# Tuning a nanobody against a heavy-metal-associated domain

The target is a heavy-metal-associated domain-containing protein from Pseudomonadota: MKSIDLRVEGMTCASCVRHVNSALASVAGVDEVSIDLATGRVRVSGDADAQALVAALQDAGYPARREASAPEASKARGCGGGSCCCH

The starting nanobody, numbered sequentially rather than by an antibody scheme: QVQLQESGGGLVQPGGSLRLSCAASGSSDHDTTMGWYRQTPGNQRELVATIDSDGTPDYADSLKGRFTISRENAENTVYLQMNSLKPEDTAIYYCKYVPYESPYYFRIYWGQGTQVTVSS

Predicted starting complex, target first:
Amino acid sequence: MKSIDLRVEGMTCASCVRHVNSALASVAGVDEVSIDLATGRVRVSGDADAQALVAALQDAGYPARREASAPEASKARGCGGGSCCCH
Amino acid sequence: QVQLQESGGGLVQPGGSLRLSCAASGSSDHDTTMGWYRQTPGNQRELVATIDSDGTPDYADSLKGRFTISRENAENTVYLQMNSLKPEDTAIYYCKYVPYESPYYFRIYWGQGTQVTVSS
């Protein structure tokens, strides 16, 4: 039995969290899911494949990636030419 | 503690019908998803059907029209009506129960399985 930690974006309300829960519950090998809404972190226990979990969440409209305590890939100062994410 | 009671399996001739039932105890008043999966030796469990708390079913594409899932929320019971059974439907059928105890935590429970055998 293993656990996978994910960072899931877009979980801002209760109905969003319900959609995330439903998408995760449909993936083969999922035994248990714990969500920390404050951080957007989701822990999934079982034998599910990390890529299948991410795909299910993306199909539901929630960007996600596997988290191994690494920082976000997009640093704010990496934006090209604009003030959008660098403000 | 959640307990699942499965019943309704057995031996049936091709073209026959069976109705499986699964009652969940030890959890209530939650938003839940219930369903059925099946497994043959040497293969992974495959989806048969699920049904959520509002009664919306989801079926494996190959089984549409032969199998019907339904639920009785007052008794936390899910049913699978299997019609026009074929030998390839022979498998162990597992009940799946997902109580969403909070918006931030759920656990999936599985029954012990019930054998369905379709043979002449």

Every structure and binding outcome here is predicted by computer, not measured.

## 1. Asp29 and Phe106

Q: The binder's Asp29, in CDR1, has no lasting target contact. Its Phe106, in CDR3, lies against target Asn21, Ala25 and Val33, and pairs backbones with Val33. What follows from Asp29 to Pro and Phe106 to Ser?

A: The design ranks better and becomes the working design. Ser106 keeps the backbone pairing and hydrogen-bonds to Asn21, while Pro29 stays off the target. Binder Tyr100 gains contact with target Arg18 and Ser22, and binder Pro103 with Arg18. The smaller serine may let CDR3 settle against the helix, though either mutation could be responsible.

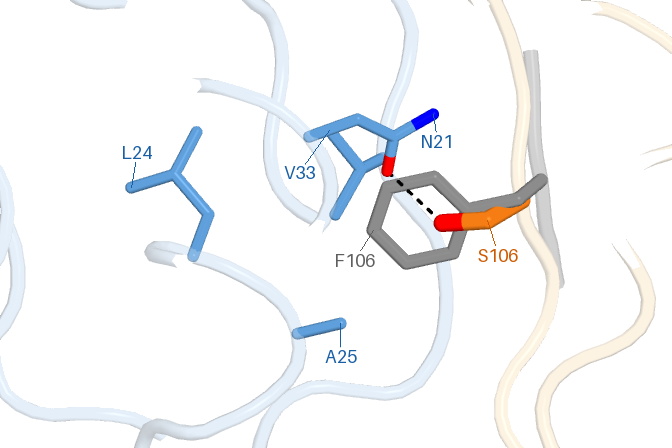
Phe106 to Ser, with the old side chain gray, the new one orange, and target Asn21, Leu24, Ala25 and Val33 blue. Only one of the repeated predictions is pictured each time, with dashes for its possible hydrogen bonds; the text counts only contacts that most of the models share.

## 2. Tyr105 and Ser106

Q: In CDR3, Tyr105 hydrogen-bonds to target Glu32 and rests against it and Ser34, while Ser106 bonds to Asn21. How do Tyr105 to His and Ser106 to Asn fare?

A: The design is far less likely to bind, by the model, which finds no reliable placement. Both replacements are polar, but their different reach may spoil those hydrogen bonds.

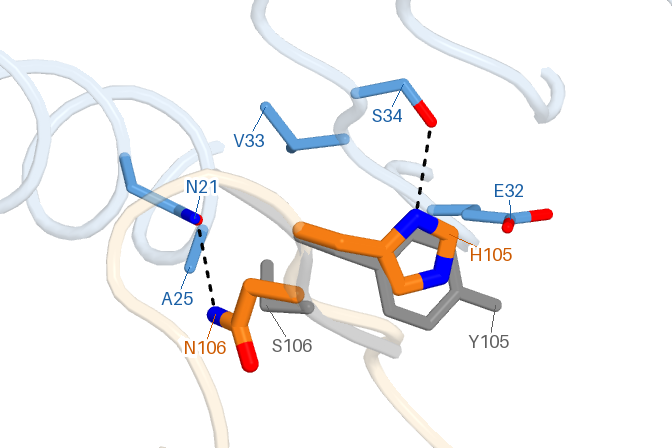
Tyr105 to His and Ser106 to Asn, near target Asn21, Glu32 and Ser34.

## 3. Positions 104 to 107

Q: Binder Tyr104 covers target Val17 and Leu37 and pairs backbones with Ile35. Tyr105 and Arg107 touch target Glu32, and Ser106 bonds to Asn21. What about Tyr104 to Phe, Tyr105 to Phe, Ser106 to Asn and Arg107 to Gln?

A: It ranks far worse, with no trustworthy complex. Losing Tyr105's hydroxyl and the positive charge beside Glu32 could both contribute.

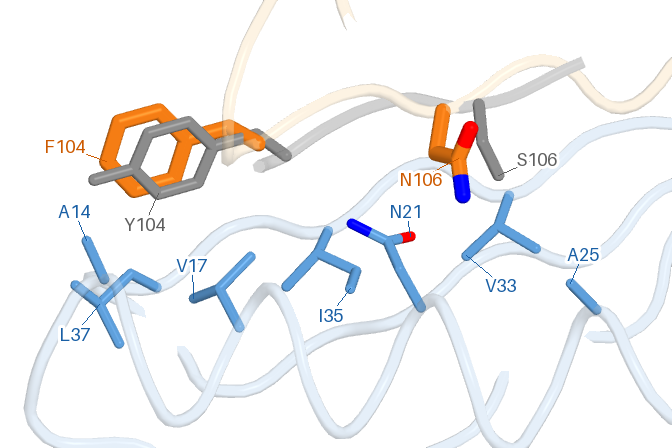
Tyr104 to Phe and Ser106 to Asn, near target Val17, Asn21 and Leu37.

## 4. Positions 105 to 108

Q: Binder residues 105 to 107 follow the target strand from Glu32 to Ser34, and Ile108 contacts target Ala25, Val30 and Asp31. What comes of Tyr105 to Thr, Ser106 to Trp, Arg107 to Tyr and Ile108 to Ala?

A: The design underperforms in silico, though it still docks. Trp106 keeps serine's hydrogen bonds and spreads over target Leu24, Ala25 and Val30, and Tyr107 meets Asp31 and Glu32. However, Thr105 only grazes the strand, Ala108 retains just Asp31, and the helix contacts gained in design 1 disappear. These losses probably outweigh the tryptophan's added burial.

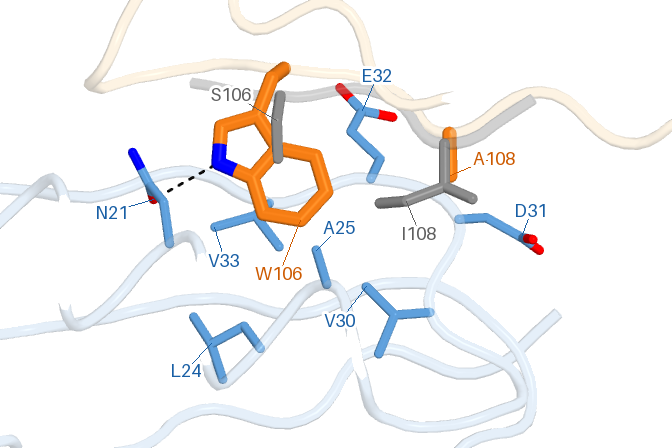
Ser106 to Trp and Ile108 to Ala, near target Asn21, Leu24, Ala25, Val30 and Asp31.

## 5. Asp31, Val98, Tyr104 and Ser106

Q: The binder's own Asp31, in CDR1, forms a salt bridge with target Arg18. Val98 brushes target Ala25, Tyr104 covers Val17 and Leu37, and Ser106 bonds to Asn21. What do Asp31 to Glu, Val98 to Trp, Tyr104 to Trp and Ser106 to Met do?

A: The predicted effect is strongly negative, leaving the placement uncertain. Every side chain grows, so crowding is plausible.

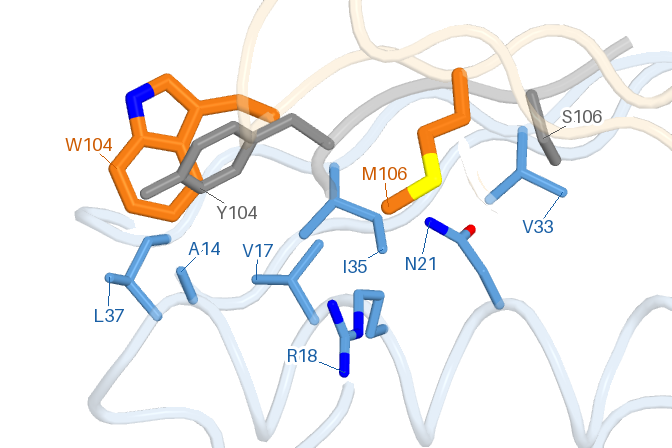
Tyr104 to Trp and Ser106 to Met, near target Val17, Asn21 and Leu37.

## 6. Thr33 and Tyr100

Q: Binder Thr33, in CDR1, skims target Arg18, and Tyr100, in CDR3, lies along Arg18, Asn21 and Ser22. How do Thr33 to Ile and Tyr100 to Phe compare?

A: The ranking is about level, so the working design stays. Ile33 lightly touches Ser22, and Phe100 keeps tyrosine's contacts, suggesting that the hydroxyl is dispensable.

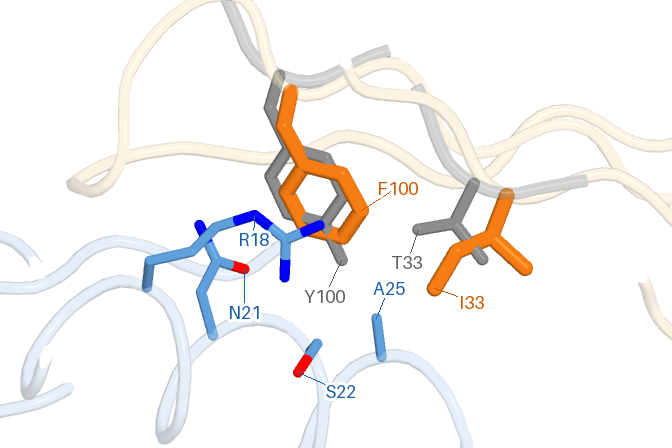
Tyr100 to Phe and Thr33 to Ile, near target Arg18, Asn21 and Ser22.

## 7. Asp31 and Tyr105

Q: Binder Asp31 pairs with target Arg18, and Tyr105 with target Glu32. What happens with Asp31 to Tyr and Tyr105 to Glu?

A: The design underperforms badly in silico and has no dependable pose. Tyrosine cannot form the salt bridge, and Glu105 would probably repel Glu32.

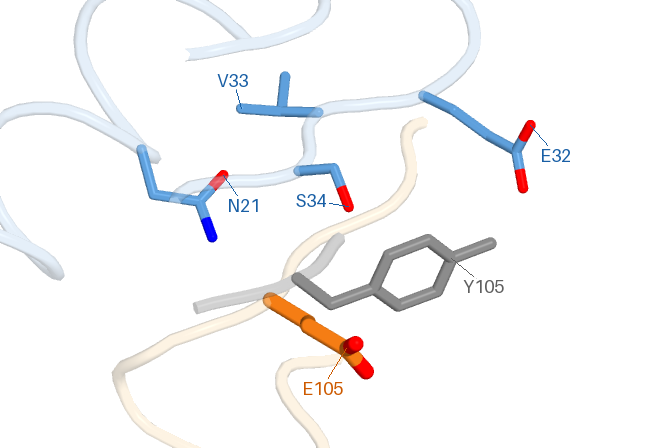
Tyr105 to Glu, overlaid on the earlier pose near target Glu32 and Ser34.

## 8. Tyr100 and Tyr104

Q: The binder's Tyr100 lies on the target helix at Arg18, Asn21 and Ser22, and Tyr104 covers Val17 and Leu37. Where do Tyr100 to Thr and Tyr104 to His lead?

A: To a far worse rank and no convincing complex. Threonine may cover too little helix, and polar histidine may suit the hydrophobic patch poorly.

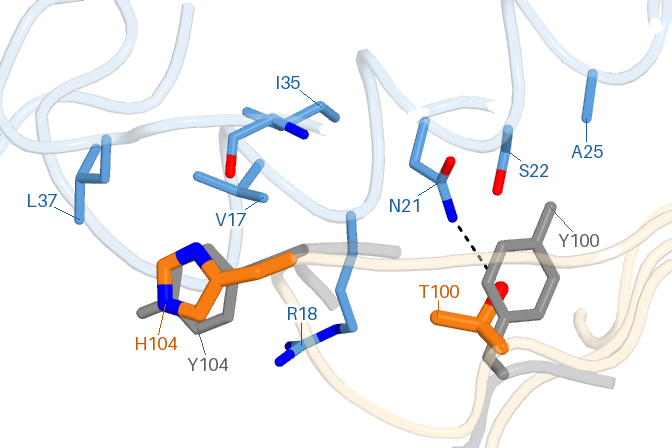
Tyr104 to His and Tyr100 to Thr, near target Val17, Arg18, Ser22 and Leu37.

## 9. Tyr100 and Glu101

Q: Beside the helix-facing Tyr100, binder Glu101 has no stable target contact. What about Tyr100 to Phe with Glu101 to Pro?

A: This design is more likely to bind, by the model, and becomes the working design. Phe100 keeps the same partners and Pro101 gains none, so their contacts do not explain it. Since design 6 also had Phe100 without a gain, proline may be helping by stiffening the loop.

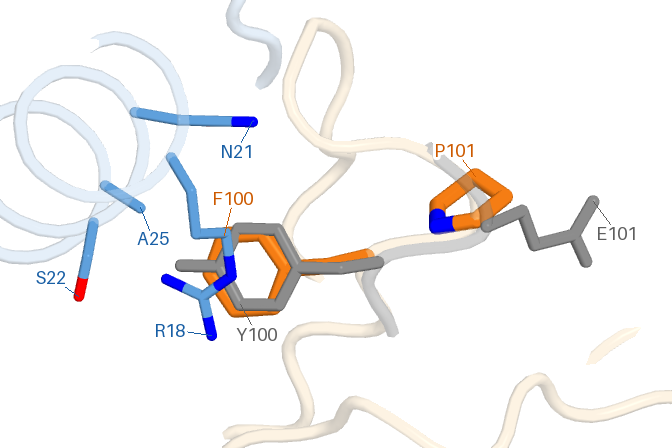
Tyr100 to Phe and Glu101 to Pro, near target Arg18, Asn21 and Ser22.

## 10. Phe100 and Ser106

Q: Binder Phe100 rests on target Arg18, Asn21 and Ser22, while Ser106 bonds to Asn21. How do Phe100 to Gln and Ser106 to Tyr perform?

A: They rank far worse, and the model cannot place the binder confidently. Flexible glutamine may replace a flat ring poorly. Bulk at 106 is an incomplete explanation, since Phe and Trp both docked there.

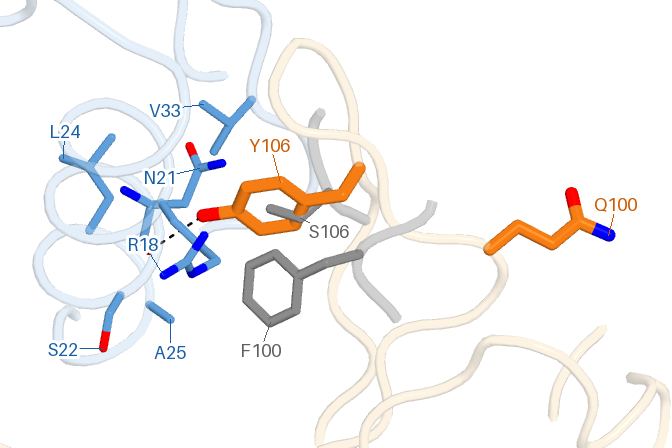
Ser106 to Tyr and Phe100 to Gln, near target Arg18, Asn21 and Val33.

## 11. Ser102 and positions 104 to 106

Q: Binder Ser102 grazes target Asn21 and Tyr104 covers Val17 and Leu37. Tyr105 bonds to Glu32 and, through its backbone, to Asn21, which Ser106 also holds. What follows from Ser102 to Gln, Tyr104 to Ser, Tyr105 to Met and Ser106 to Gly?

A: The predicted effect is sharply negative, with no clear docking. Both rings are gone, and glycine may loosen the segment that pairs with the target strand.

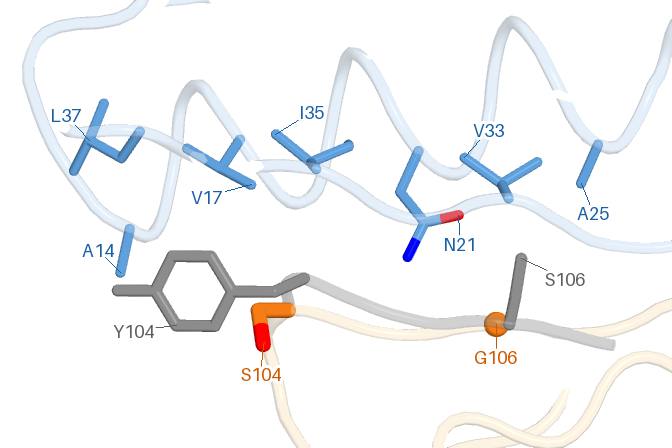
Tyr104 to Ser and Ser106 to Gly, overlaid on the earlier pose near target Val17, Asn21 and Leu37.

## 12. Asp31 and Pro103

Q: Binder Asp31 bridges to target Arg18. Pro103 sits against Ala14 and Arg18, its backbone bonding to Asn21. What do Asp31 to Trp and Pro103 to Glu bring?

A: By the model, binding is much less likely, and the pose is unreliable. Glutamate might have paired with Arg18, but apparently cannot offset losing the original salt bridge and proline's rigidity.

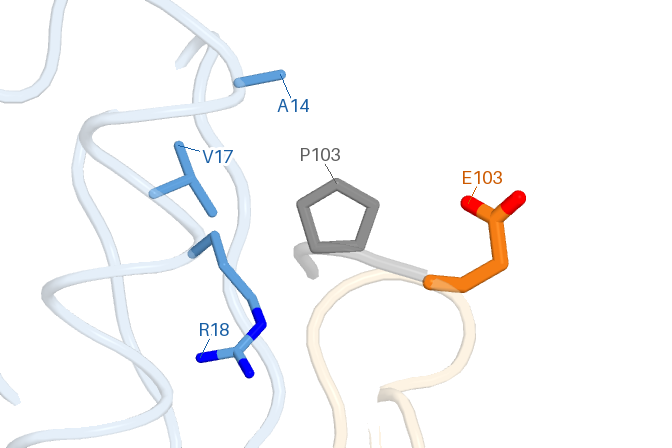
Pro103 to Glu, overlaid on the earlier pose near target Ala14, Val17 and Arg18.

## 13. Thr33, Asp54, Thr56 and Ser102

Q: Binder Thr33 and Ser102 skim target Arg18 and Asn21, respectively. Asp54 and Thr56, in CDR2, make no lasting contact. What about Thr33 to Ile, Asp54 to Glu, Thr56 to Arg and Ser102 to Thr?

A: The design outperforms in silico and takes over as the working design. Ile33 brushes Arg18 and Ser22, Thr102 still grazes Asn21, and both CDR2 residues stay off the target. Such small differences leave the gain unexplained.

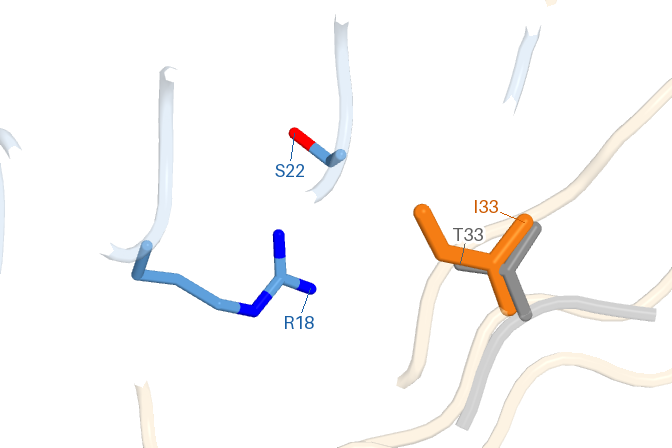
Thr33 to Ile, near target Arg18 and Ser22.

## 14. Val98, Phe100, Thr102 and Tyr105

Q: Binder Val98 and Thr102 lightly touch the target helix, Phe100 lies along it, and Tyr105 bonds to Asn21 and Glu32. How do Val98 to Phe, Phe100 to Leu, Thr102 to Ala and Tyr105 to Pro fare?

A: The design ranks far worse, without a credible placement. Pro105 is one suspect, since it lacks both a backbone NH and tyrosine's hydroxyl.

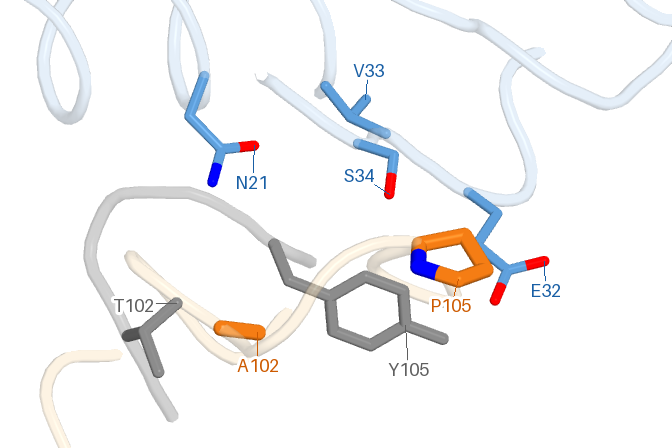
Tyr105 to Pro and Thr102 to Ala, overlaid on the earlier pose near target Asn21 and Glu32.

## 15. Phe100 and Ser106

Q: Binder Phe100 and Ser106 both meet target Asn21, by packing and hydrogen bonding respectively. What comes of Phe100 to Asp and Ser106 to Val?

A: It underperforms heavily in silico, and its position is uncertain. Even with target Arg18 nearby, a negative charge may not replace the ring, and valine has no hydroxyl for Asn21.

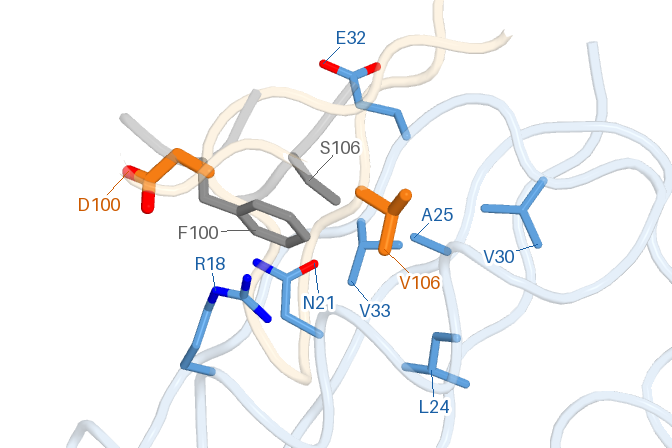
Ser106 to Val and Phe100 to Asp, overlaid on the earlier pose near target Arg18, Asn21 and Val33.

## 16. Arg56, Phe100, Pro103 and Ser106

Q: Binder Arg56 has no steady partner, Phe100 and Pro103 flank target Arg18, and Ser106 bonds to Asn21. What happens with Arg56 to Thr, Phe100 to Tyr, Pro103 to Ile and Ser106 to Phe?

A: The predicted effect is strongly negative, and no reliable complex emerges. All but Ile103 restore starting residues that docked, which casts suspicion on losing the proline without isolating it.

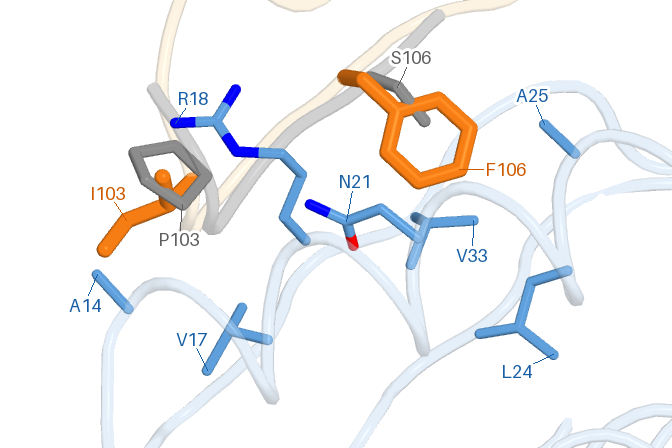
Ser106 to Phe and Pro103 to Ile, near target Ala14, Arg18, Asn21 and Val33.

## What this target wants

The best is design 13, which also carries the mutations of designs 1 and 9. It ranks far better than the start, with a moderately confident predicted interface.

Its sequence is: QVQLQESGGGLVQPGGSLRLSCAASGSSPHDTIMGWYRQTPGNQRELVATIDSEGRPDYADSLKGRFTISRENAENTVYLQMNSLKPEDTAIYYCKYVPFPTPYYSRIYWGQGTQVTVSS

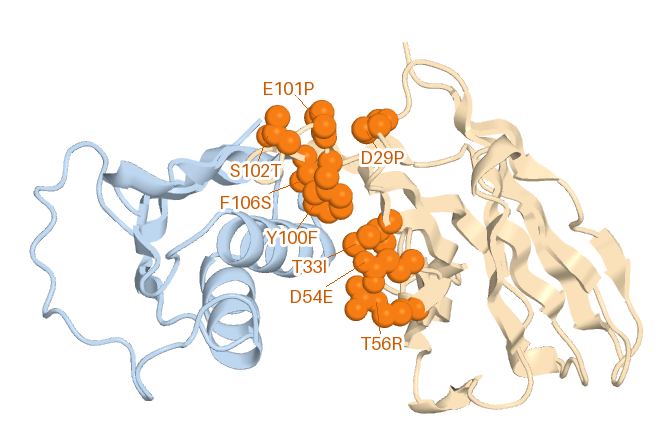
The final complex, with the target pale blue, the binder pale orange, and side chains that differ from the start as orange spheres.

The predictions favor a CDR3 that runs along the target's strand, with the backbones of binder residues 104, 106 and 108 bonded to target Ile35, Val33 and Asp31. On the binder, they favor Tyr104 over the hydrophobic Val17 and Leu37, Tyr105 bonding to Glu32, a small polar Ser106 for Asn21, and a hydrophobic Ile108 against Ala25 and Val30.

Along the target helix, they favor an aromatic ring at binder position 100, Pro103 against Ala14 and Arg18, and the binder's Asp31 paired with Arg18. Binder Lys96, never varied, bonds to the backbone of target Ala25. Prolines at the non-contacting positions 29 and 101 accompany gains.

The predictions disfavor removing the ring at 100, placing an acid opposite Glu32, or replacing the binder's Asp31, Pro103, Tyr104 or Tyr105. Every design combines mutations, so these preferences remain inferences.